Edits to a nanobody against a protein with weak similarity to a bacterial toxin

The target was a protein, possibly a single domain, that weakly resembles a bacterial toxin.

Target sequence: MEFNWSDDKNNLLLELRNVCFEDVVTSISNGKLLNIEKNPSKNFDNQYCLVVEISHYVYVVPFIKDKDLFFLKTIFPSRKQTKKYLGG

Starting nanobody, numbered sequentially along the chain: QVQLQESGGGLVQAGGSLRLSCAASGYTSSIKRMAWYRQAPGKEREFVAAINKGGLTRYADSVKGRFTISRDNAKNTVYLQMNSLKPEDTAVYYCAAGSKINGRSKLYWGQGTQVTVSS

Structure prediction before any mutation:
């Protein structure tokens, strides 16, 4: 897997949500990619999401894929996915 | 290509302090963020602290208030000042650099430096 993302978005995520795309990459390297799902939002029919565990919580990471390049768009914490995968 | 070299690890008594350094070389203009991670035996590598190019910092809750990350852009070096050390801080500490090269976001790692906190 190769990745890209907007640096401005990454800085905003760090500032507003205390999380960044490097956290996602590190968690995948640690074997914490739980699933890849189609984005459930009806406004993004062709987007997919990485489902990753970061520090005992589950996040949803919408992305666009071109060959082996994953362009990561944002990071959402998810209570639903945390309950599903971690029981809590 | 980015290369990272950590230094400053060692043995310290609980309550003590250490300062880690990480010097970056190679394609350092590509670096967007530098960070420290740590890995204790039998555990997963975990985030400790990060600093971006503009000086915005982030800390893991377990180290907040005790550790301070800083950066010397002229030397392409980041520091981790570790105060009030506890035995649970014992780990190999890894420097990481988040870079962008040819439209790819890449994460580079140092070899790690051992920190051992005795009680």
């Amino acid at each position: 897997m190769e990745f890209n993302w907007s640096d401005d978005k990454n800085n905003l995520l760090l500032e507003l949500r205390n999380v960044c795309f490097e956290d996602v990459v590190t968690s995948i390297s640690n074997g914490k990619l739980l699933n890849i799902e189609k984005n459930p939002s009806k406004n993004f029919d062709n987007q997919y999401c990485l489902v990753v565990e970061i520090s005992h919580y589950v996040y949803v990471v919408p992305f666009i894929k071109d060959k082996d390049l994953f362009f990561l768009k944002t990071i959402f914490p998810s209570r639903k996915q945390t309950k599903k995968y971690l029981g809590g | 290509q980015v290369q990272l070299q950590e230094s400053g690890g060692g043995l310290v008594q609980a309550g003590g302090s250490l300062r880690l350094s990480c010097a970056a070389s190679g394609y350092t203009s590509s670096i967007k963020r530098m960070a420290w991670y740590r890995q204790a035996p039998g555990k997963e590598r975990e985030f400790v602290a990060a600093i971006n190019k503009g000086g915005l910092t982030r800390y893991a809750d377990s180290v907040k208030g005790r550790f301070t990350i800083s950066r010397d852009n002229a030397k392409n070096t980041v520091y981790l000042q570790m105060n009030s050390l506890k035995p649970e801080d014992t780990a190999v500490y890894y420097c990481a650099a988040g870079s962008k090269i040819n439209g790819r976001s890449k994460l580079y790692w140092g070899q790690g430096t051992q920190v051992t906190v005795s009680s």

All structures were modelled, and all effects on binding were predicted from those models rather than measured.

The first variant changed the binder's arginine 33 to glutamine in CDR1, and glycine 103 to lysine and arginine 104 to tryptophan in CDR3. With these edits, its predicted engagement with the target was severely impaired. Originally, Arg33 and Arg104 formed salt bridges with target Glu22 and Glu2 respectively, and the Gly103 backbone hydrogen-bonded to target Asn4. The variant could not be placed reliably, and no single edit could be blamed.

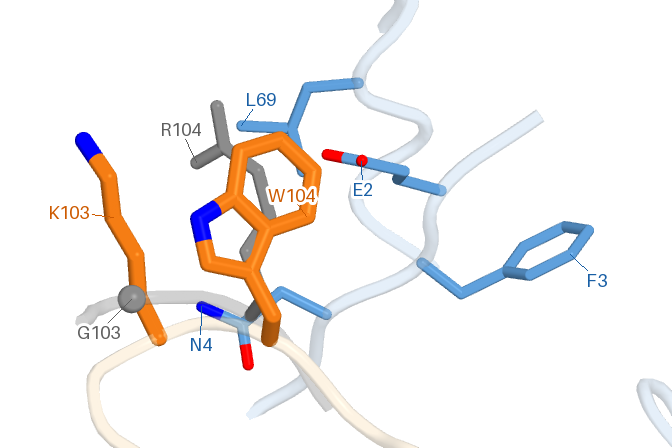
Arginine 104 to tryptophan and glycine 103 to lysine, with old side chains gray, new ones orange, and target Glu2, Phe3, Asn4 and Leu69 blue. Dashes in these pictures mark polar contacts in a single prediction; some don't hold up in repeat predictions, and the text doesn't count them.

Once arginine 33 to phenylalanine and the CDR3 edits glycine 98 to aspartate and serine 105 to alanine were introduced, the nanobody became a weaker binder in the prediction. The edits removed the side chains that had hydrogen-bonded to target Asn11 and Asn4. Gly98 had grazed target Glu22, so an aspartate there may have been repelled, but the modelled placement was too uncertain to tell.

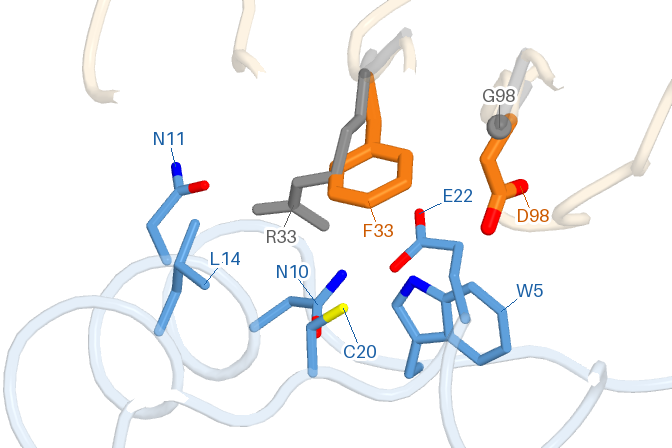
Arginine 33 to phenylalanine and glycine 98 to aspartate, overlaid on the earlier pose, with target Trp5, Asn11, Leu14 and Glu22.

When serine 99 to alanine, serine 105 to glycine and lysine 106 to arginine were introduced into CDR3, predicted binding was essentially unchanged. Gly105 kept the backbone hydrogen bond to target Phe3, which needs no side chain, while Ala99 and Arg106 only brushed the target. The nanobody shifted, and its Lys32 traded a salt bridge with target Asp7 for a hydrogen bond to Asn11. The starting design was retained.

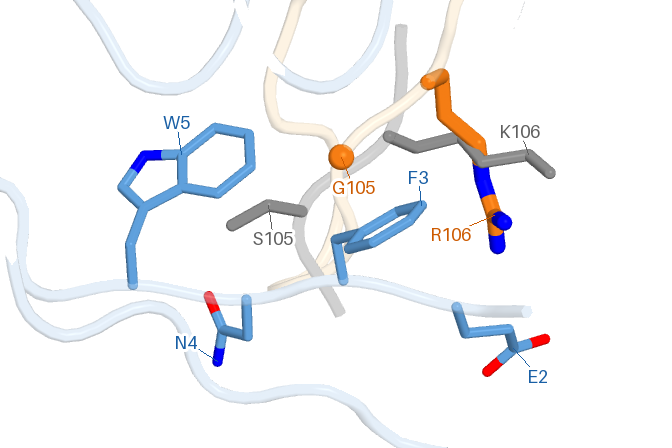
Serine 105 to glycine and lysine 106 to arginine, with target Glu2, Phe3, Asn4 and Trp5.

With lysine 100 to serine alone, the binder's computed engagement was greatly impaired. This CDR3 lysine had formed a salt bridge with target Asp7 and hydrogen bonds to Asn4 and the Trp5 backbone. No dependable complex emerged without it, probably because a short, neutral serine supplied neither the reach nor the charge.

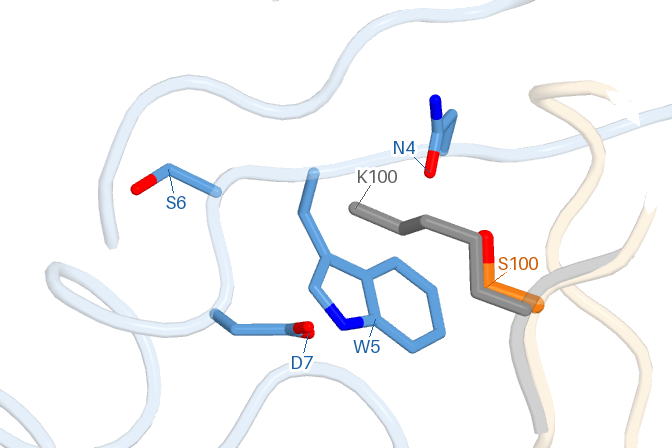
Lysine 100 to serine, with target Asn4, Trp5, Ser6 and Asp7.

Once arginine 104 to tyrosine was introduced, the nanobody was expected to bind more weakly. The ring still lay against target Glu2 and Leu69, but the salt bridge to Glu2 was gone. This variant alone could not distinguish a cost of losing the charge from a cost of adding the ring.

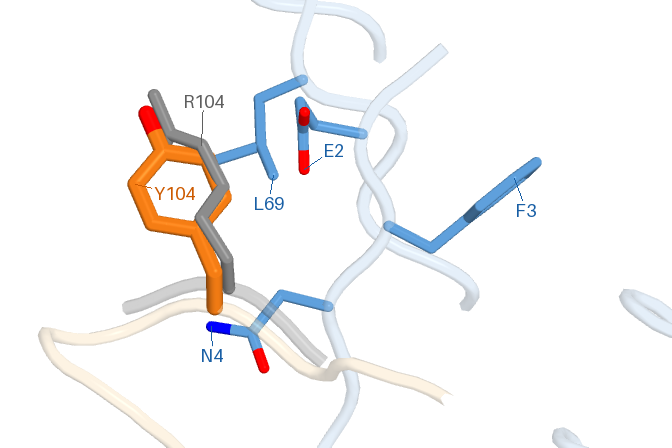
Arginine 104 to tyrosine, with target Glu2, Phe3, Asn4 and Leu69.

When serine 105 to threonine was introduced, modelled binding was weakened. Threonine kept serine's hydrogen bonds to target Phe3 and Asn4 and its contact with Trp5. Elsewhere, binder Lys32 stopped packing against target Asp7, but the contacts offered no clear explanation.

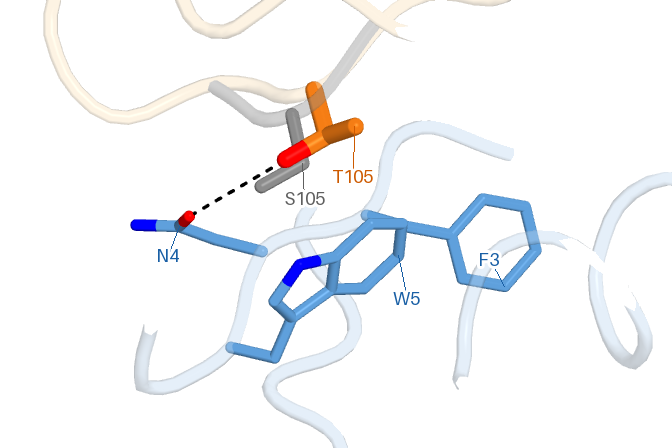
Serine 105 to threonine, with target Phe3, Asn4 and Trp5.

After the binder took on serine 105 to tyrosine, its predicted engagement was enhanced. Tyrosine gave up the hydrogen bond to target Asn4, kept the backbone bond to Phe3, and settled against Phe3, Trp5, Glu22 and Val25. Covering this largely nonpolar patch plausibly outweighed the lost bond. Binder Arg33 also moved its salt bridge from target Glu22 to Asp23. This became the best design so far.

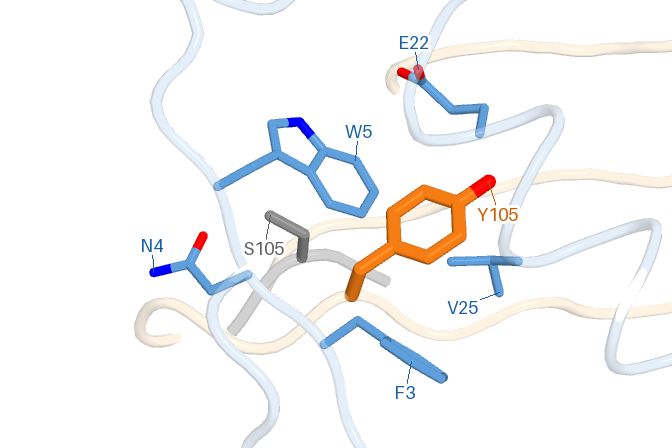
Serine 105 to tyrosine, with target Phe3, Trp5, Glu22 and Val25.

Once isoleucine 101 to valine was added to that design, it was predicted to be neither a tighter nor a weaker binder. Neither side chain made lasting contact with the target from this CDR3 position. Binder Leu107 gained contact with target Val25, while binder Lys32 lost its salt bridge to target Asp7. The edit was not kept.

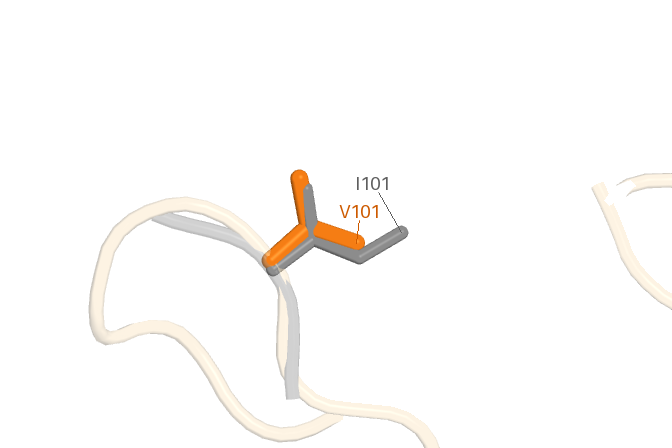
Isoleucine 101 to valine, with no target residue near enough to draw.

When arginine 33 to tyrosine, tyrosine 105 to valine and leucine 107 to serine were introduced into the best design so far, predicted binding was sharply weakened. The edits removed the charge paired with target Asp23, the ring covering Phe3 and Trp5, and the CDR3 leucine resting on target Thr26. Lost packing was a plausible cause, but there was no trustworthy pose and the edits could not be separated.

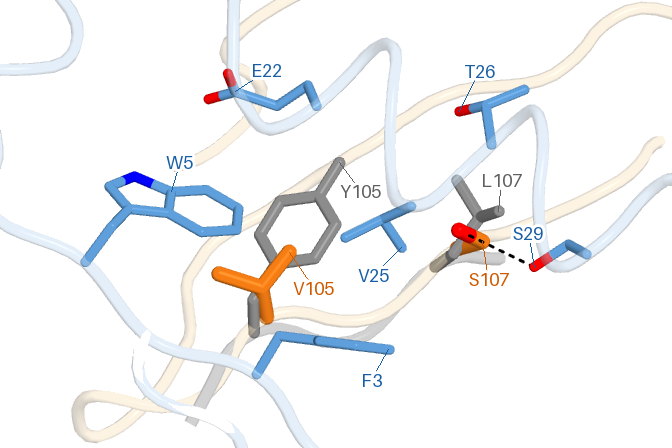
Tyrosine 105 to valine and leucine 107 to serine, with target Phe3, Trp5, Val25 and Thr26.

With arginine 104 to tryptophan on its own, the binder's modelled engagement was severely impaired. Like tyrosine before it, tryptophan touched target Glu2 and Leu69 without the salt bridge. Binder Arg58, in CDR2, also lost its contact with target Leu14 and a hydrogen bond to Asn18. The bulky ring may have disturbed how the nanobody sat.

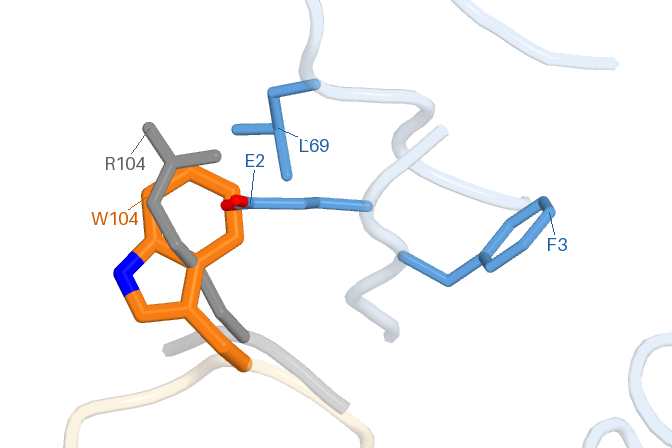
Arginine 104 to tryptophan, with target Glu2, Phe3 and Leu69.

Once tyrosine 105 to isoleucine was introduced, the nanobody became a weaker binder in the model. Isoleucine held on to target Phe3 and Trp5 but did not reach Glu22 or Val25, and binder Leu107 and Trp109 lost contacts with target Thr26 and Ser29. Hydrophobicity apparently could not substitute for tyrosine's reach.

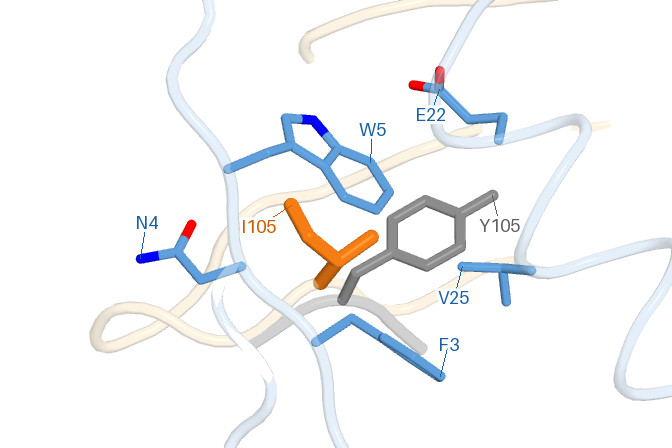
Tyrosine 105 to isoleucine, with target Phe3, Trp5, Glu22 and Val25.

When asparagine 52 to phenylalanine was introduced into CDR2, predicted binding was improved. Asparagine had only skimmed Leu14, on a target helix, whereas phenylalanine packed against it, probably burying more of its nonpolar surface. Binder Leu107 also gained contact with target Val25. Phe52 was carried forward alongside Tyr105.

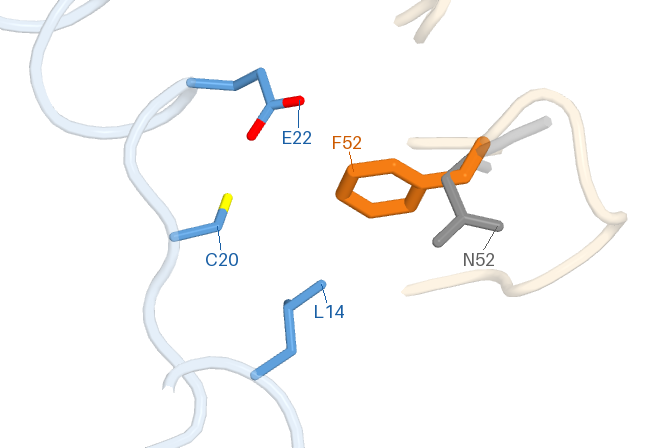
Asparagine 52 to phenylalanine, with target Leu14, Cys20 and Glu22.

After the binder took on arginine 104 to isoleucine, its computed engagement was preserved. Isoleucine stayed against target Glu2 but gave up the contact with Leu69 and the salt bridges that arginine now made to Glu2 and Asp68. The charge thus seemed dispensable, suggesting that tyrosine and tryptophan had suffered from their size or shape. The best design so far still carried Arg104.

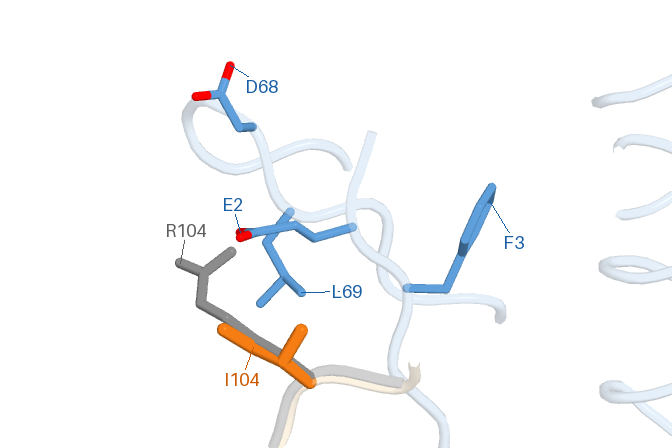
Arginine 104 to isoleucine, with target Glu2, Phe3, Asp68 and Leu69.

Once arginine 33 to tyrosine, glycine 54 to aspartate and arginine 104 to isoleucine were introduced together, the nanobody was predicted to be a tighter binder. Tyr33 lost the salt bridge to target Asp23 but stayed against Glu22, which binder Phe52 now reached too. Asp54, in CDR2, made no persistent contact, and Ile104 again rested on target Glu2. Since Ile104 alone had been neutral, aromatic packing around Glu22 may have helped, although no variant isolated Tyr33 or Asp54. All three edits were kept.

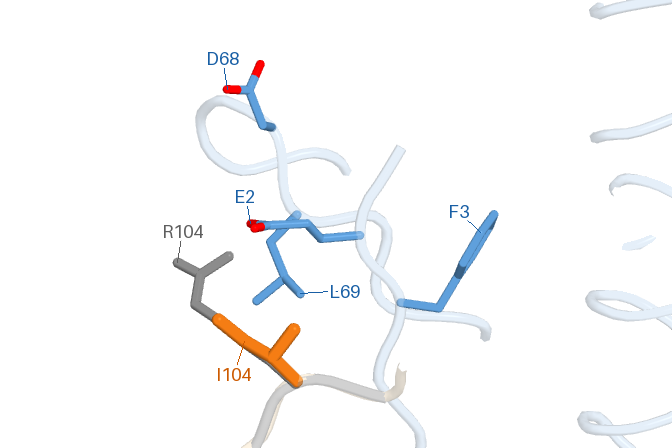
Arginine 104 to isoleucine within the combined variant, with target Glu2, Phe3, Asp68 and Leu69.

When tyrosine 105 to histidine was introduced into this design, predicted binding was weakened. Histidine kept the backbone bond to target Phe3 and both touched and hydrogen-bonded to Trp5, but it no longer packed against Phe3, Glu22 or Val25. The smaller, more polar ring probably covered too little of the patch.

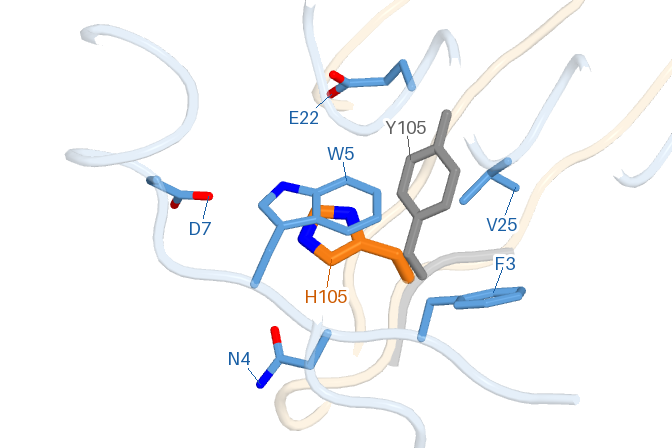
Tyrosine 105 to histidine, with target Phe3, Trp5, Glu22 and Val25.

With isoleucine 104 to valine, lysine 106 to isoleucine and leucine 107 to glycine, the binder's expected engagement was greatly impaired. Val104 still met target Glu2, Ile106 lost lysine's glancing contact with it, and Gly107 lost leucine's packing against target Val25 and Thr26. In the binder's framework, Arg45 came away from target Asn30 and Trp109 lost its hydrogen bond to target Ser29. A looser hold on this helix seemed the likeliest cause, though none of the edits was tested alone.

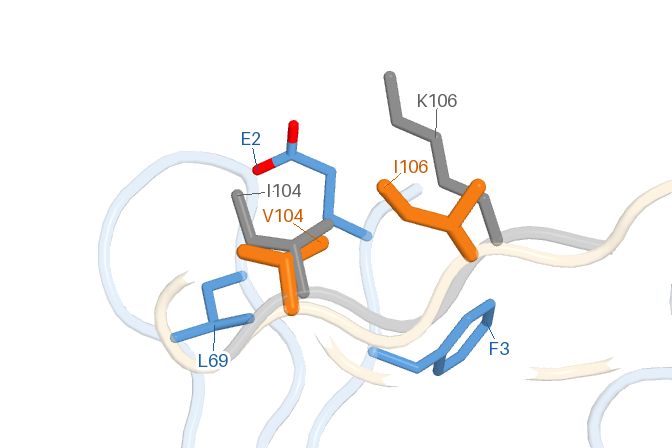
Isoleucine 104 to valine and lysine 106 to isoleucine, with target Glu2, Phe3 and Leu69.

The best design overall carried arginine 33 to tyrosine, asparagine 52 to phenylalanine, glycine 54 to aspartate, arginine 104 to isoleucine and serine 105 to tyrosine. Its predicted binding was far better than the starting design's, and its interface was modelled with confidence.

Final sequence: QVQLQESGGGLVQAGGSLRLSCAASGYTSSIKYMAWYRQAPGKEREFVAAIFKDGLTRYADSVKGRFTISRDNAKNTVYLQMNSLKPEDTAVYYCAAGSKINGIYKLYWGQGTQVTVSS

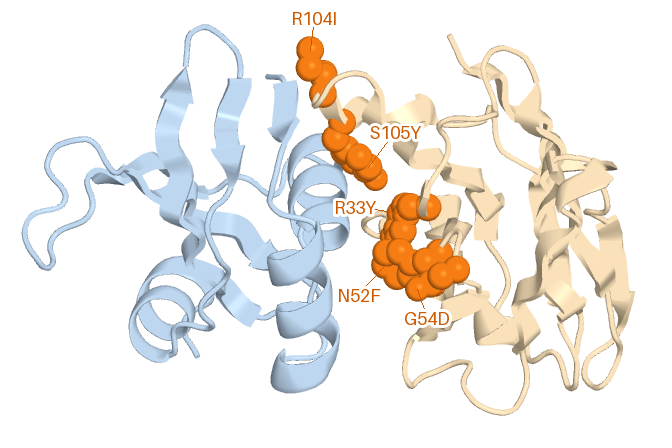
The whole final complex, with the target pale blue, the binder pale orange, and side chains that differ from the start as orange spheres.

Taken together, the predictions favored a binder with tyrosine at 105, spanning target Phe3, Trp5, Glu22 and Val25, phenylalanine at 52 against target Leu14, and lysine at 100 to reach target Asn4 and Asp7. Position 104 accepted arginine or isoleucine. Support for tyrosine at 33 and for leucine at 107, against target Val25 and Thr26, came only from combined edits. Around these, the final model had salt bridges from binder Lys32, Glu44 and Arg58 to target Asp7, Lys32 and Asp23 respectively, and framework contacts along the target helix from Thr26 to Asn30, none tested directly. The predictions argued against bulky aromatics at 104, smaller replacements for tyrosine at 105, serine at 100 and, less certainly, trimming the leucine at 107.